# Reading an antibody interface on YycF

A glutamine at the end of a helix sat in the middle of this site, with heavy-chain loops gathered around it. It belongs to the target, the bacterial transcriptional regulatory protein YycF.

Target sequence: MVKILVAEDERDIRELIAFTLRFAGFEVELAANGAEAVERAPQVRPDLILMDVRMPRMTGYQACAALMQIPEMQSTPVVFLSAKGQESEIQEGLSVGAAQYILKPFAPDELIKQVKQILQQYGKA

Starting antibody Fv: VH: QVQLLQSGAELVRPGSSVKISCKASGYIFEDFWMHWVKQRPGQGLEWIGQILLFIDNAHYNGNFRDKATLTADKSSSTAYMHLSSLTSEDSAVYFCARPYNRRKGSDYWGQGTLVTVSA VL: DIQMTQSPASLSVSVGETVTITCRASENIRNTLIWYQQKQGKSPQLLVYAASKLADGVPSRFSGSGSGTQYSLKINSLQSEDFGSYYCQHSSYKFSTFGAGTKLEIK

Modelled complex:
């Protein structure tokens, strides 16, 4: 079963994403911030990480940079969840790794479609 | 250009302590892990531990948990290693290193700091 | 506790020869293996990461291979600048360990 780690600091958004992805048949693990995502990812060993761009203390960019240095994460794509107006953070995040981004707001079907496409692109599906 | 510049050689007595510094430049210090490695004269490499500013605890090789303490200071872009209760077994060159990341196959090492523990 | 057994401990070889250095892990390390070169009196330098990927600027005569518990570094057509010590390393999120090293000397 494909496993996704979701890092999002807003509880309601985090729970909505988890519900949507679980309904589509994914196993979902959650992190409430970037530091938690970095700590949990090597234990969880997800096939994909969804990461909000802006989070307090440790941004999605910083968490992505740290994950790029973790040996267990050598093949795991990091995908940003971004809002309009965050283009500079998106560019910095993309420059650090092989991450893509998904714009918010998104329809549930569109989130599932993009996640499946990225998983296939990285040989995870 | 990335550079790690370590503090100078130390000559210390048994039972004392020493603090080695590793000043980073050429990159955003707080975004990257810093590793520490020991090499005794004529011997191999031994991993001591690692630190990242945004992670609450440093990670240690169990052999060094009661020997080494790793800290970092964002304002000076400097990582530190404190070695306590020194013995002759602690005489070594100590390196700091920023490890490779999966997108770019480059690492960066400090020049090493020689610590000599002598009666 | 993961242990790395590196062999041989030393090699005496001539320029132009081909050399293979091996590392055995006590358990499956899923290609989390790194190779370093260290010249006398210098800091280590990255050669190979993720078992088989060459670091930036490393000559193509170096190659890494292996999986599971068995890994190798191969140096084709040795050059005079290749003499020194070589170390494998298993690295994970919270722990890392080095092999004992291989000293490569001129015959």
């Amino acid at each position: 079963m494909v496993k996704i780690l979701v890092a999002e600091d807003e509880r309601d958004i985090r729970e909505l994403i988890a519900f949507t992805l679980r309904f589509a048949g994914f196993e979902v693990e959650l992190a409430a911030n970037g530091a938690e995502a970095v700590e949990r990812a090597p234990q969880v060993r997800p096939d994909l990480i969804l990461m909000d761009v802006r989070m307090p203390r440790m941004t999605g960019y910083q968490a992505c940079a740290a994950l790029m240095q973790i040996p267990e994460m050598q093949s795991t794509p990091v995908v940003f969840l971004s809002a309009k107006g965050q283009e500079s953070e998106i560019q910095e995040g993309l420059s650090v790794g092989a991450a893509q981004y998904i714009l918010k707001p998104f329809a549930p079907d569109e989130l599932i479609k993009q996640v499946k496409q990225i998983l296939q692109q990285y040989g995870k599906a | 250009q990335v550079q790690l510049l370590q503090s100078g050689a130390e000559l210390v007595r048994p039972g004392s302590s020493v603090k080695i510094s590793c000043k980073a430049s050429g990159y955003i210090f707080e975004d990257f892990w810093m590793h520490w490695v020991k090499q005794r004269p004529g011997q191999g490499l031994e991993w001591i531990g690692q630190i990242l500013l945004f992670i609450d605890n440093a990670h240690y090789n169990g052999n060094f948990r009661d020997k080494a303490t790793l800290t970092a200071d964002k304002s000076s872009s400097t990582a530190y290693m404190h070695l306590s209760s020194l013995t002759s077994e602690d005489s070594a060159v100590y390196f700091c290193a920023r490890p490779y990341n999966r997108r770019k196959g480059s690492d960066y090492w400090g020049q090493g700091t020689l610590v000599t523990v002598s009666a | 506790d993961i242990q790395m057994t590196q062999s041989p401990a030393s090699l005496s070889v001539s320029v132009g020869e081909t050399v293979t250095i091996t590392c055995r892990a006590s358990e499956n390390i899923r290609n989390t293996l790194i190779w370093y070169q260290q010249k006398q009196g210098k800091s280590p330098q990255l050669l190979v990461y993720a078992a088989s990927k060459l670091a930036d600027g490393v000559p193509s005569r170096f190659s890494g291979s292996g999986s599971g518990t068995q890994y190798s570094l191969k140096i084709n057509s040795l050059q005079s600048e290749d003499f020194g010590s070589y170390y494998c390393q298993h690295s994970s999120y919270k722990f890392s360990t080095f092999g004992a090293g291989t000293k490569l000397e001129i015959k």

The structures and every shift in binding described here were computed, and none was checked by experiment. HC and LC mark the antibody's heavy and light chains, numbered sequentially along each; residues without a chain label are the target's.

## The heavy-chain loops around Q69

Trial 1 was HC L52->I + HC Y100->S + HC N101->T. HC L52 grazed M58 and A66, HC Y100 hydrogen-bonded to Q74, and HC N101 rested against M68 and Q69. The variant was far inferior to the starting design by the score. It had no reliable pose, and the blame could not be divided.

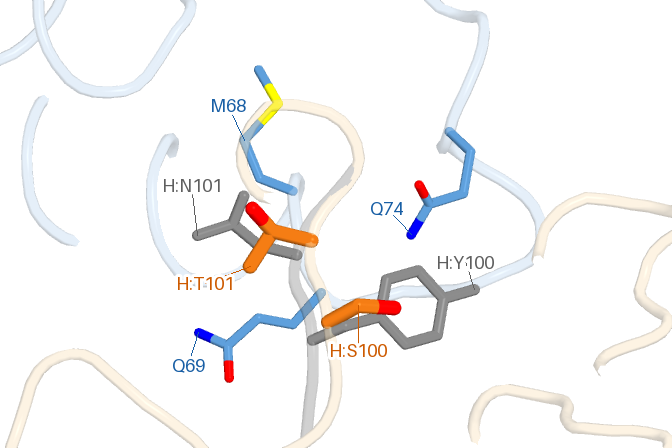
HC N101->T and HC Y100->S near M68, Q69 and Q74, with old side chains gray, new ones orange and target residues blue. These views use one predicted model apiece and draw its polar contacts as dashes; only those that persist from model to model count as bonds in the text.

Trial 2, HC L52->W, changed only the leucine that brushed M58 and A66. It outperformed the start in silico and became the current lead. The tryptophan packed against A35, V38, M58 and A66. HC D31 gained contact with Q62 and HC W33 with A66, while HC I55 lost V38. The larger side chain probably covered a hydrophobic patch that leucine had hardly reached.

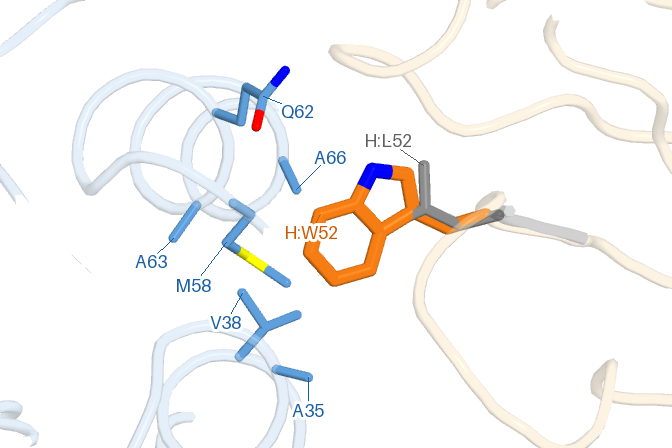
HC L52->W beside A35, V38, M58 and A66.

## The P71 loop and the neighboring helix

In trial 3, LC S92->H replaced a serine lightly touching P71 and E72. The design came out far behind the current lead in the prediction. Histidine packed against E72 and hydrogen-bonded to it, but HC D31 lost Q62, and hydrogen bonds from HC P99 to Q69 and HC R103 to S95 disappeared. Accommodating the ring may have shifted the whole antibody.

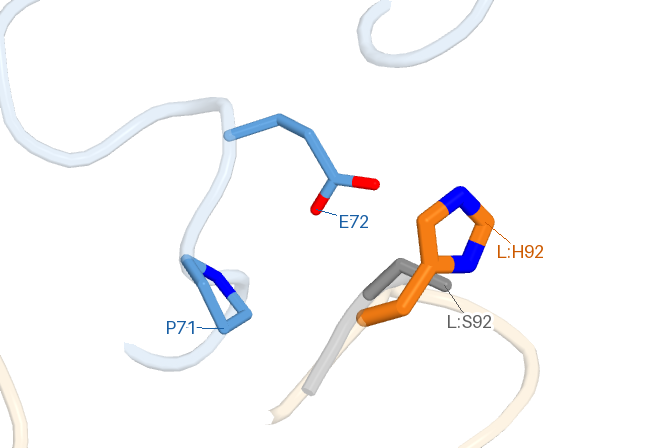
LC S92->H next to P71 and E72.

Trial 4 combined HC R98->Y + HC R103->P + LC S91->E. HC R98 skimmed Q69, HC R103 lay against S95 and hydrogen-bonded to its backbone, and LC S91 skimmed P71. This set underperformed heavily in silico. The tyrosine stayed marginal, the proline met Q74 instead of S95, and the glutamate packed on P71. HC W33 lost A66, and the backbone bonds from HC P99 to Q69 and HC R102 to M68 broke. Proline may have reshaped CDR-H3, though it was not tested alone.

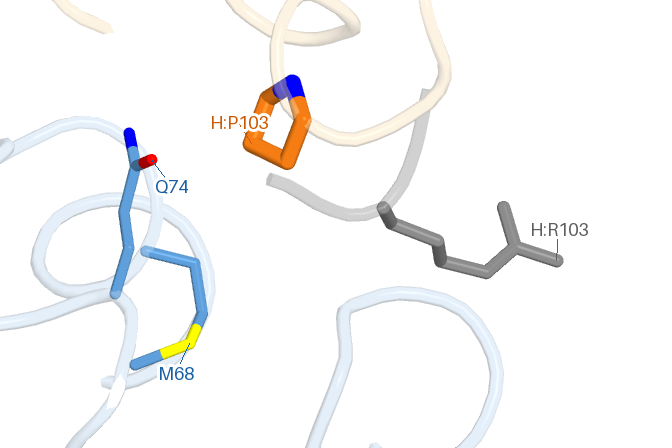
HC R103->P near M68 and Q74, with the old binder laid onto the new pose.

Trial 5 was HC D31->T, at an aspartate that packed against Q62 and A65 and shared a backbone-to-backbone hydrogen bond with A66. By the score it was far inferior. No dependable pose emerged; perhaps the position needed its acid, or disliked branching next to the backbone.

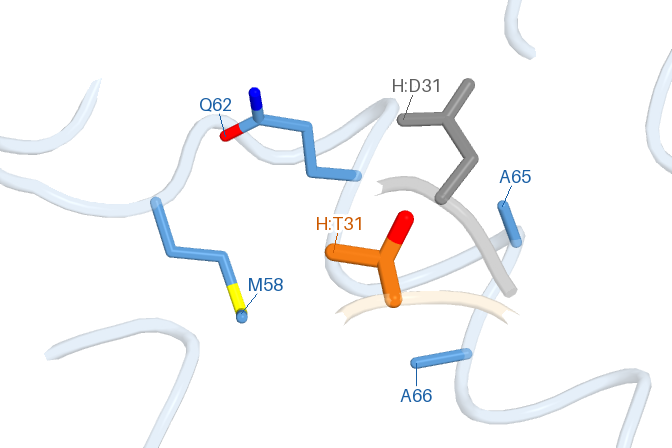
HC D31->T with Q62, A65 and A66.

Trial 6, HC W52->M, exchanged the tryptophan spanning A35, V38, M58 and A66. The prediction put it about level with the current lead, which was retained. Methionine kept M58 and A66, while HC I55 took over A35 and V38. HC W33 lost A66, and HC P99 traded its hydrogen bond to Q69 for packing. Apparently the patch could be covered without an aromatic ring.

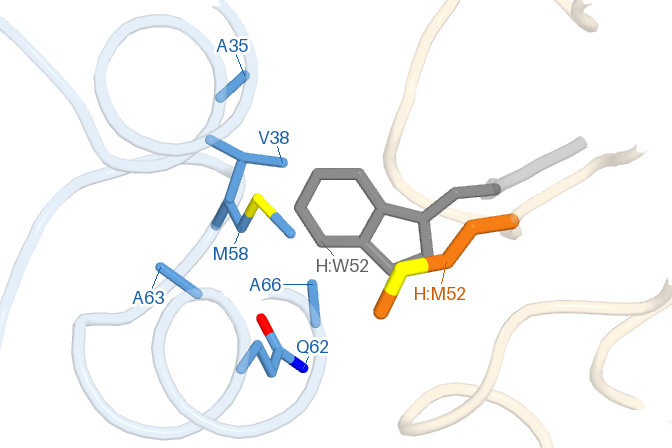
HC W52->M among A35, V38, M58 and A66.

## CDR-H2, CDR-H3 and their light-chain neighbors

Trial 7 made HC I55->L + HC P99->R + LC S91->D. HC I55 just reached E39, HC P99 bonded to Q69 through its backbone, and LC S91 brushed P71. The variant fell far behind in the prediction and had no credible pose. Losing proline's rigidity or adding charges near the interface could each have contributed.

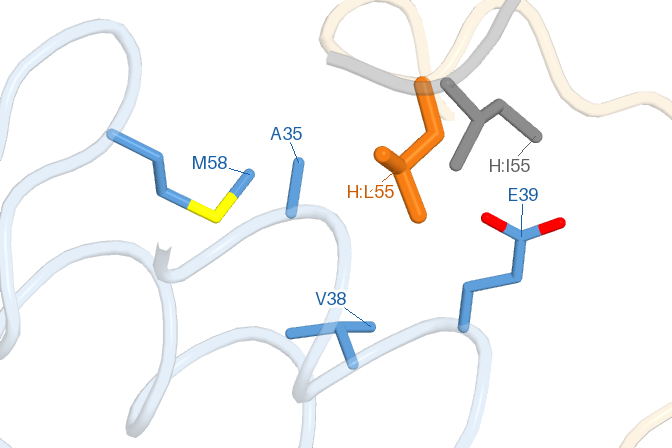
HC I55->L near A35, V38, E39 and M58.

Trial 8 introduced HC F54->L + HC Y100->Q + LC R30->Y. HC F54 lay on M58 and Q62, HC Y100 now only grazed Q69 and Q74, and LC R30 sat near the similarly charged R45. In silico, it underperformed by a wide margin. Without a trustworthy pose the cause was unclear, but any relief of charge repulsion was evidently outweighed.

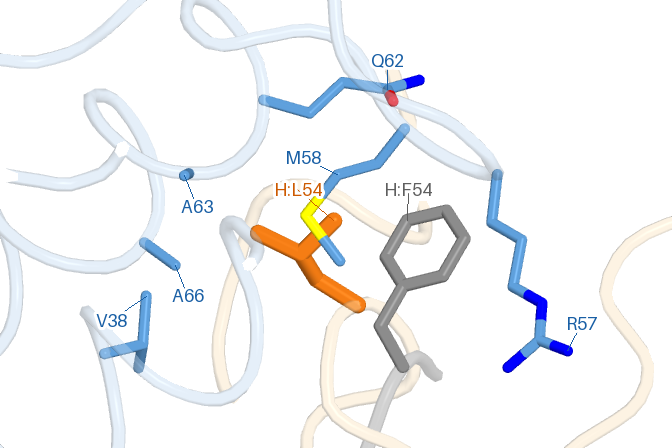
HC F54->L near R57, M58 and Q62, with the variant laid onto the earlier pose.

Trial 9 was HC P99->I + HC R103->Y + LC Y93->F. The heavy-chain pair had hydrogen-bonded to Q69 and S95, respectively. LC Y93 packed against E39, P42 and I70, and its backbone bonded to E72. The result was greatly inferior by the score, with no settled pose. Given the other substitutions, this said little about the tyrosine hydroxyl itself.

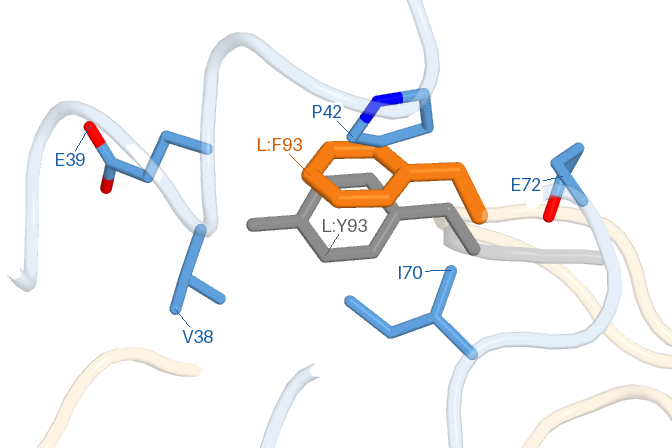
LC Y93->F near E39, P42, I70 and E72, overlaid on the earlier pose.

In trial 10, HC I55->L + HC R102->I + HC R103->S altered the slight E39 contact and both CDR-H3 arginines. HC R102 packed against M68 and Q74 and hydrogen-bonded to the backbones of M68, M73 and T76; HC R103 held S95. The design came out far behind in the prediction and could not be placed reliably. Isoleucine cannot donate side-chain hydrogen bonds as arginine does, a plausible but unisolated cause.

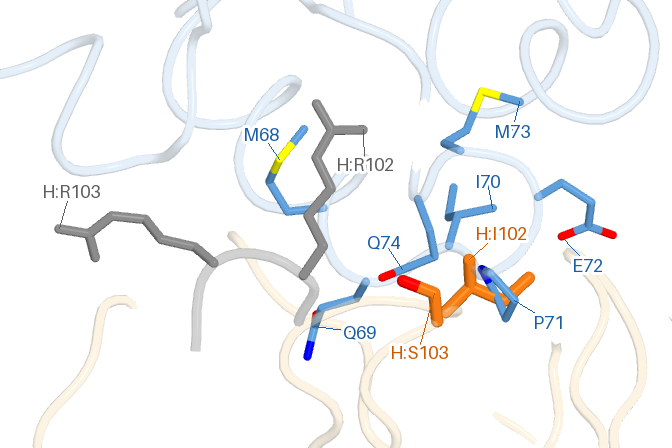
HC R102->I and HC R103->S beside target residues M68 to Q74, overlaid on the earlier pose.

Trial 11 joined HC P99->Y + LC S91->D + LC Y93->L. These positions supplied a backbone bond to Q69, a light touch on P71, and contacts with E39, P42, I70 and E72. It underperformed severely in silico, leaving the pose uncertain. Every variant replacing HC P99 had fared poorly, though always with other substitutions present.

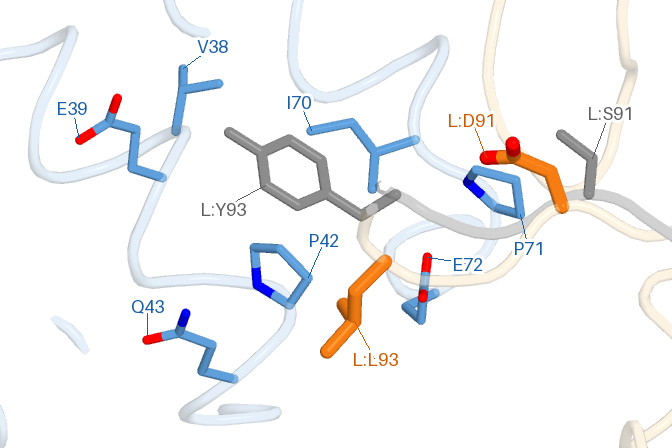
LC Y93->L and LC S91->D near E39, P42, I70 and P71, overlaid on the earlier pose.

## CDR-H1 and CDR-L3

Trial 12, HC D31->I, returned to the aspartate against Q62, A65 and A66. The score rated it far inferior, and no convincing pose formed. Like threonine, isoleucine is uncharged and beta-branched, so either feature might have been responsible.

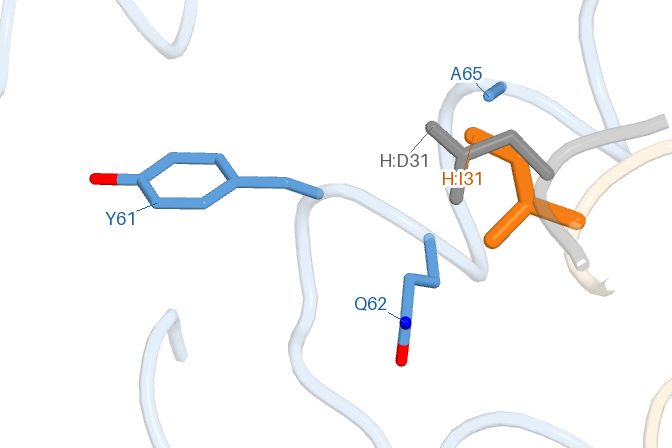
HC D31->I near Y61, Q62 and A65, overlaid on the earlier pose.

Trial 13 tested LC Y93->P alone, at the tyrosine contacting E39, P42, I70 and E72. It landed far behind in the prediction, without a reliable pose. Proline lacks both the broad ring and a backbone NH, so it probably sacrificed packing and may have disturbed the E72 bond.

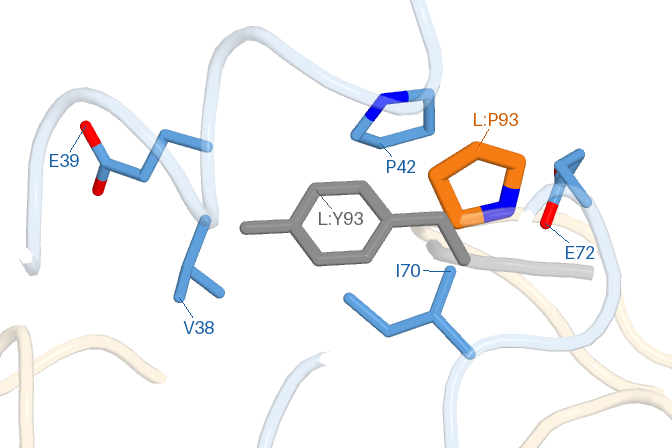
LC Y93->P near E39, P42, I70 and E72, overlaid on the earlier pose.

Trial 14 was HC F32->H + LC T32->S + LC Y93->D. HC F32 rested on Q69, LC T32 on P71, and LC Y93 on E39, P42 and I70. The combination underperformed greatly in silico and gave no usable pose. All three substitutions reduced nonpolar surface, which may have mattered.

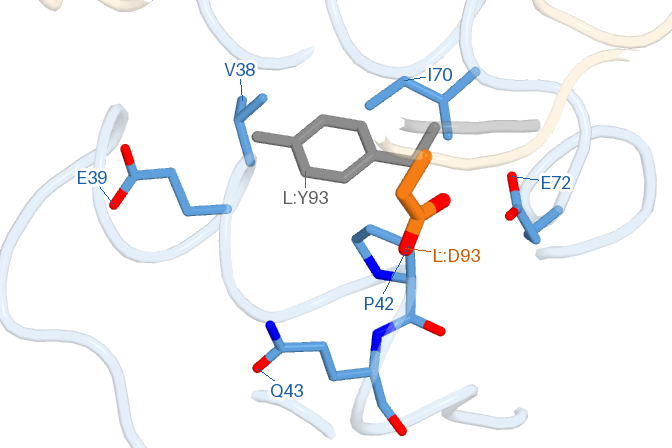
LC Y93->D near E39, P42, I70 and E72, overlaid on the earlier pose.

Trial 15 brought HC W33->F + HC N101->T + LC N31->G. HC W33 packed against A66 and Q69, with a backbone bond to Q69. HC N101 touched M68 and Q69, and LC N31 had no consistent target contact. This variant came out ahead in the prediction, and all three substitutions joined HC W52 in the current lead.

Phenylalanine and threonine kept their predecessors' contacts, and glycine stayed clear of the target. HC D31 gained a backbone bond to Q69 but lost Q62, while HC P99 lost its Q69 bond. These changes did not clearly explain the gain, and no single substitution could be credited. HC N101->T had also appeared in trial 1, so its context mattered.

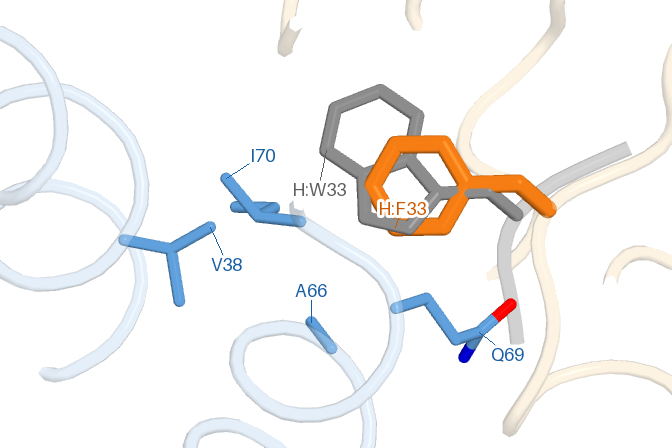
HC W33->F with V38, A66, Q69 and I70.

Trial 16 applied LC Y93->D by itself. The tyrosine now hydrogen-bonded to E39, besides its packing and its backbone bond to E72. The variant was far inferior to the current lead by the score, with no dependable pose. Aspartate likely gave up the ring's packing while putting negative charge near E39 and E72.

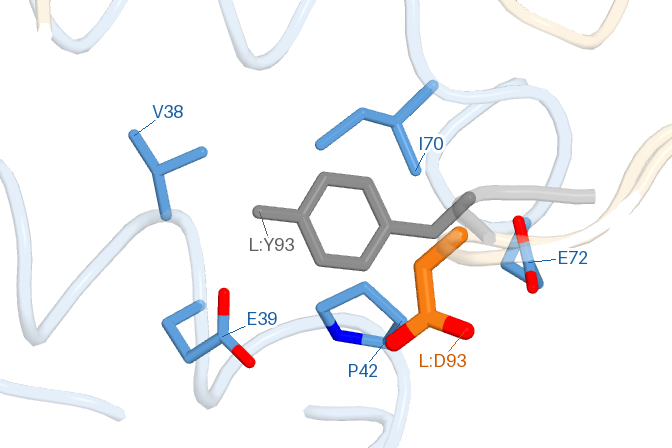
LC Y93->D beside V38, E39, P42, I70 and E72, overlaid on the earlier pose.

Trial 17 combined HC D31->E + LC A50->W + LC S91->R. HC D31 touched A65 and bonded to Q69 through its backbone, LC A50 rested on Q74, and LC S91 grazed P71. It performed about equally in silico and was not carried forward. Glutamate kept the Q69 bond and added one to Y61, tryptophan packed on Q74, and arginine packed on P71 and bonded to the Q69 backbone. HC T101 lost M68. Gains and costs may have cancelled.

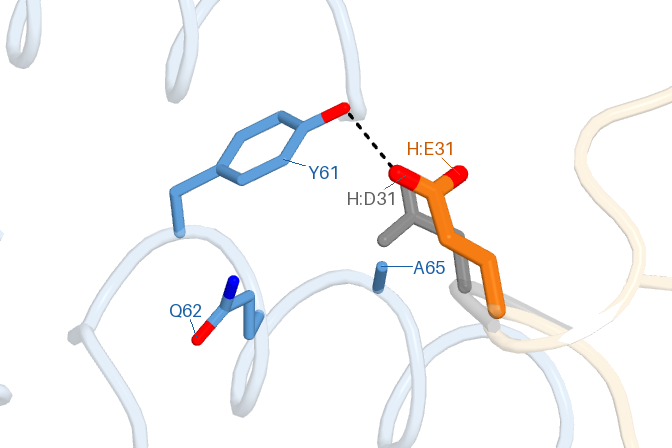
HC D31->E near Y61, Q62 and A65.

## The whole interface

The best design came from trial 15 and carried HC L52->W + HC W33->F + HC N101->T + LC N31->G. It far outperformed the start in silico, with a confidently modelled interface.

Its sequence: VH: QVQLLQSGAELVRPGSSVKISCKASGYIFEDFFMHWVKQRPGQGLEWIGQIWLFIDNAHYNGNFRDKATLTADKSSSTAYMHLSSLTSEDSAVYFCARPYTRRKGSDYWGQGTLVTVSA VL: DIQMTQSPASLSVSVGETVTITCRASENIRGTLIWYQQKQGKSPQLLVYAASKLADGVPSRFSGSGSGTQYSLKINSLQSEDFGSYYCQHSSYKFSTFGAGTKLEIK

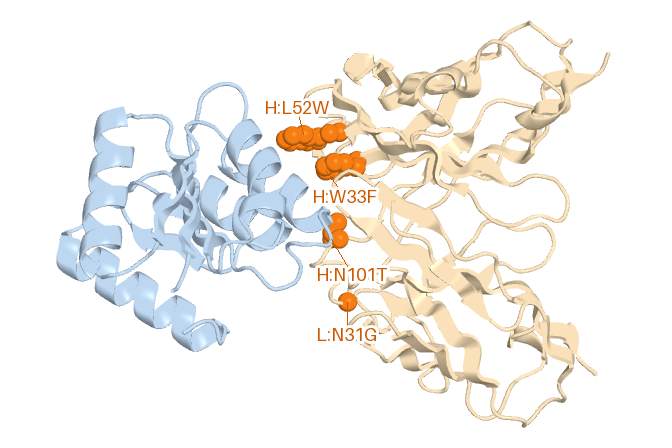
The final complex, with the target pale blue, the binder pale orange and side chains that differ from the start as orange spheres.

The predictions favored a hydrophobe with good reach at HC 52, tryptophan or methionine, over the A35, V38, M58 and A66 patch, with HC F54 alongside. Around Q69, the best model used aromatics at HC 32 and HC 33, threonine at HC 101, and backbone bonds from HC 31 and HC 33. An unbranched acid appeared to suit HC 31.

The predictions also favored keeping LC Y93 against E39, P42 and I70, with LC K94 forming a salt bridge to E39. HC R102 and HC R103 supplied hydrogen bonds to the target's backbone, although neither was tested alone.

The clearest things to avoid, by the score, were threonine or isoleucine at HC 31, proline or aspartate at LC 93, and histidine at LC 92, where a new local hydrogen bond came with losses across the interface.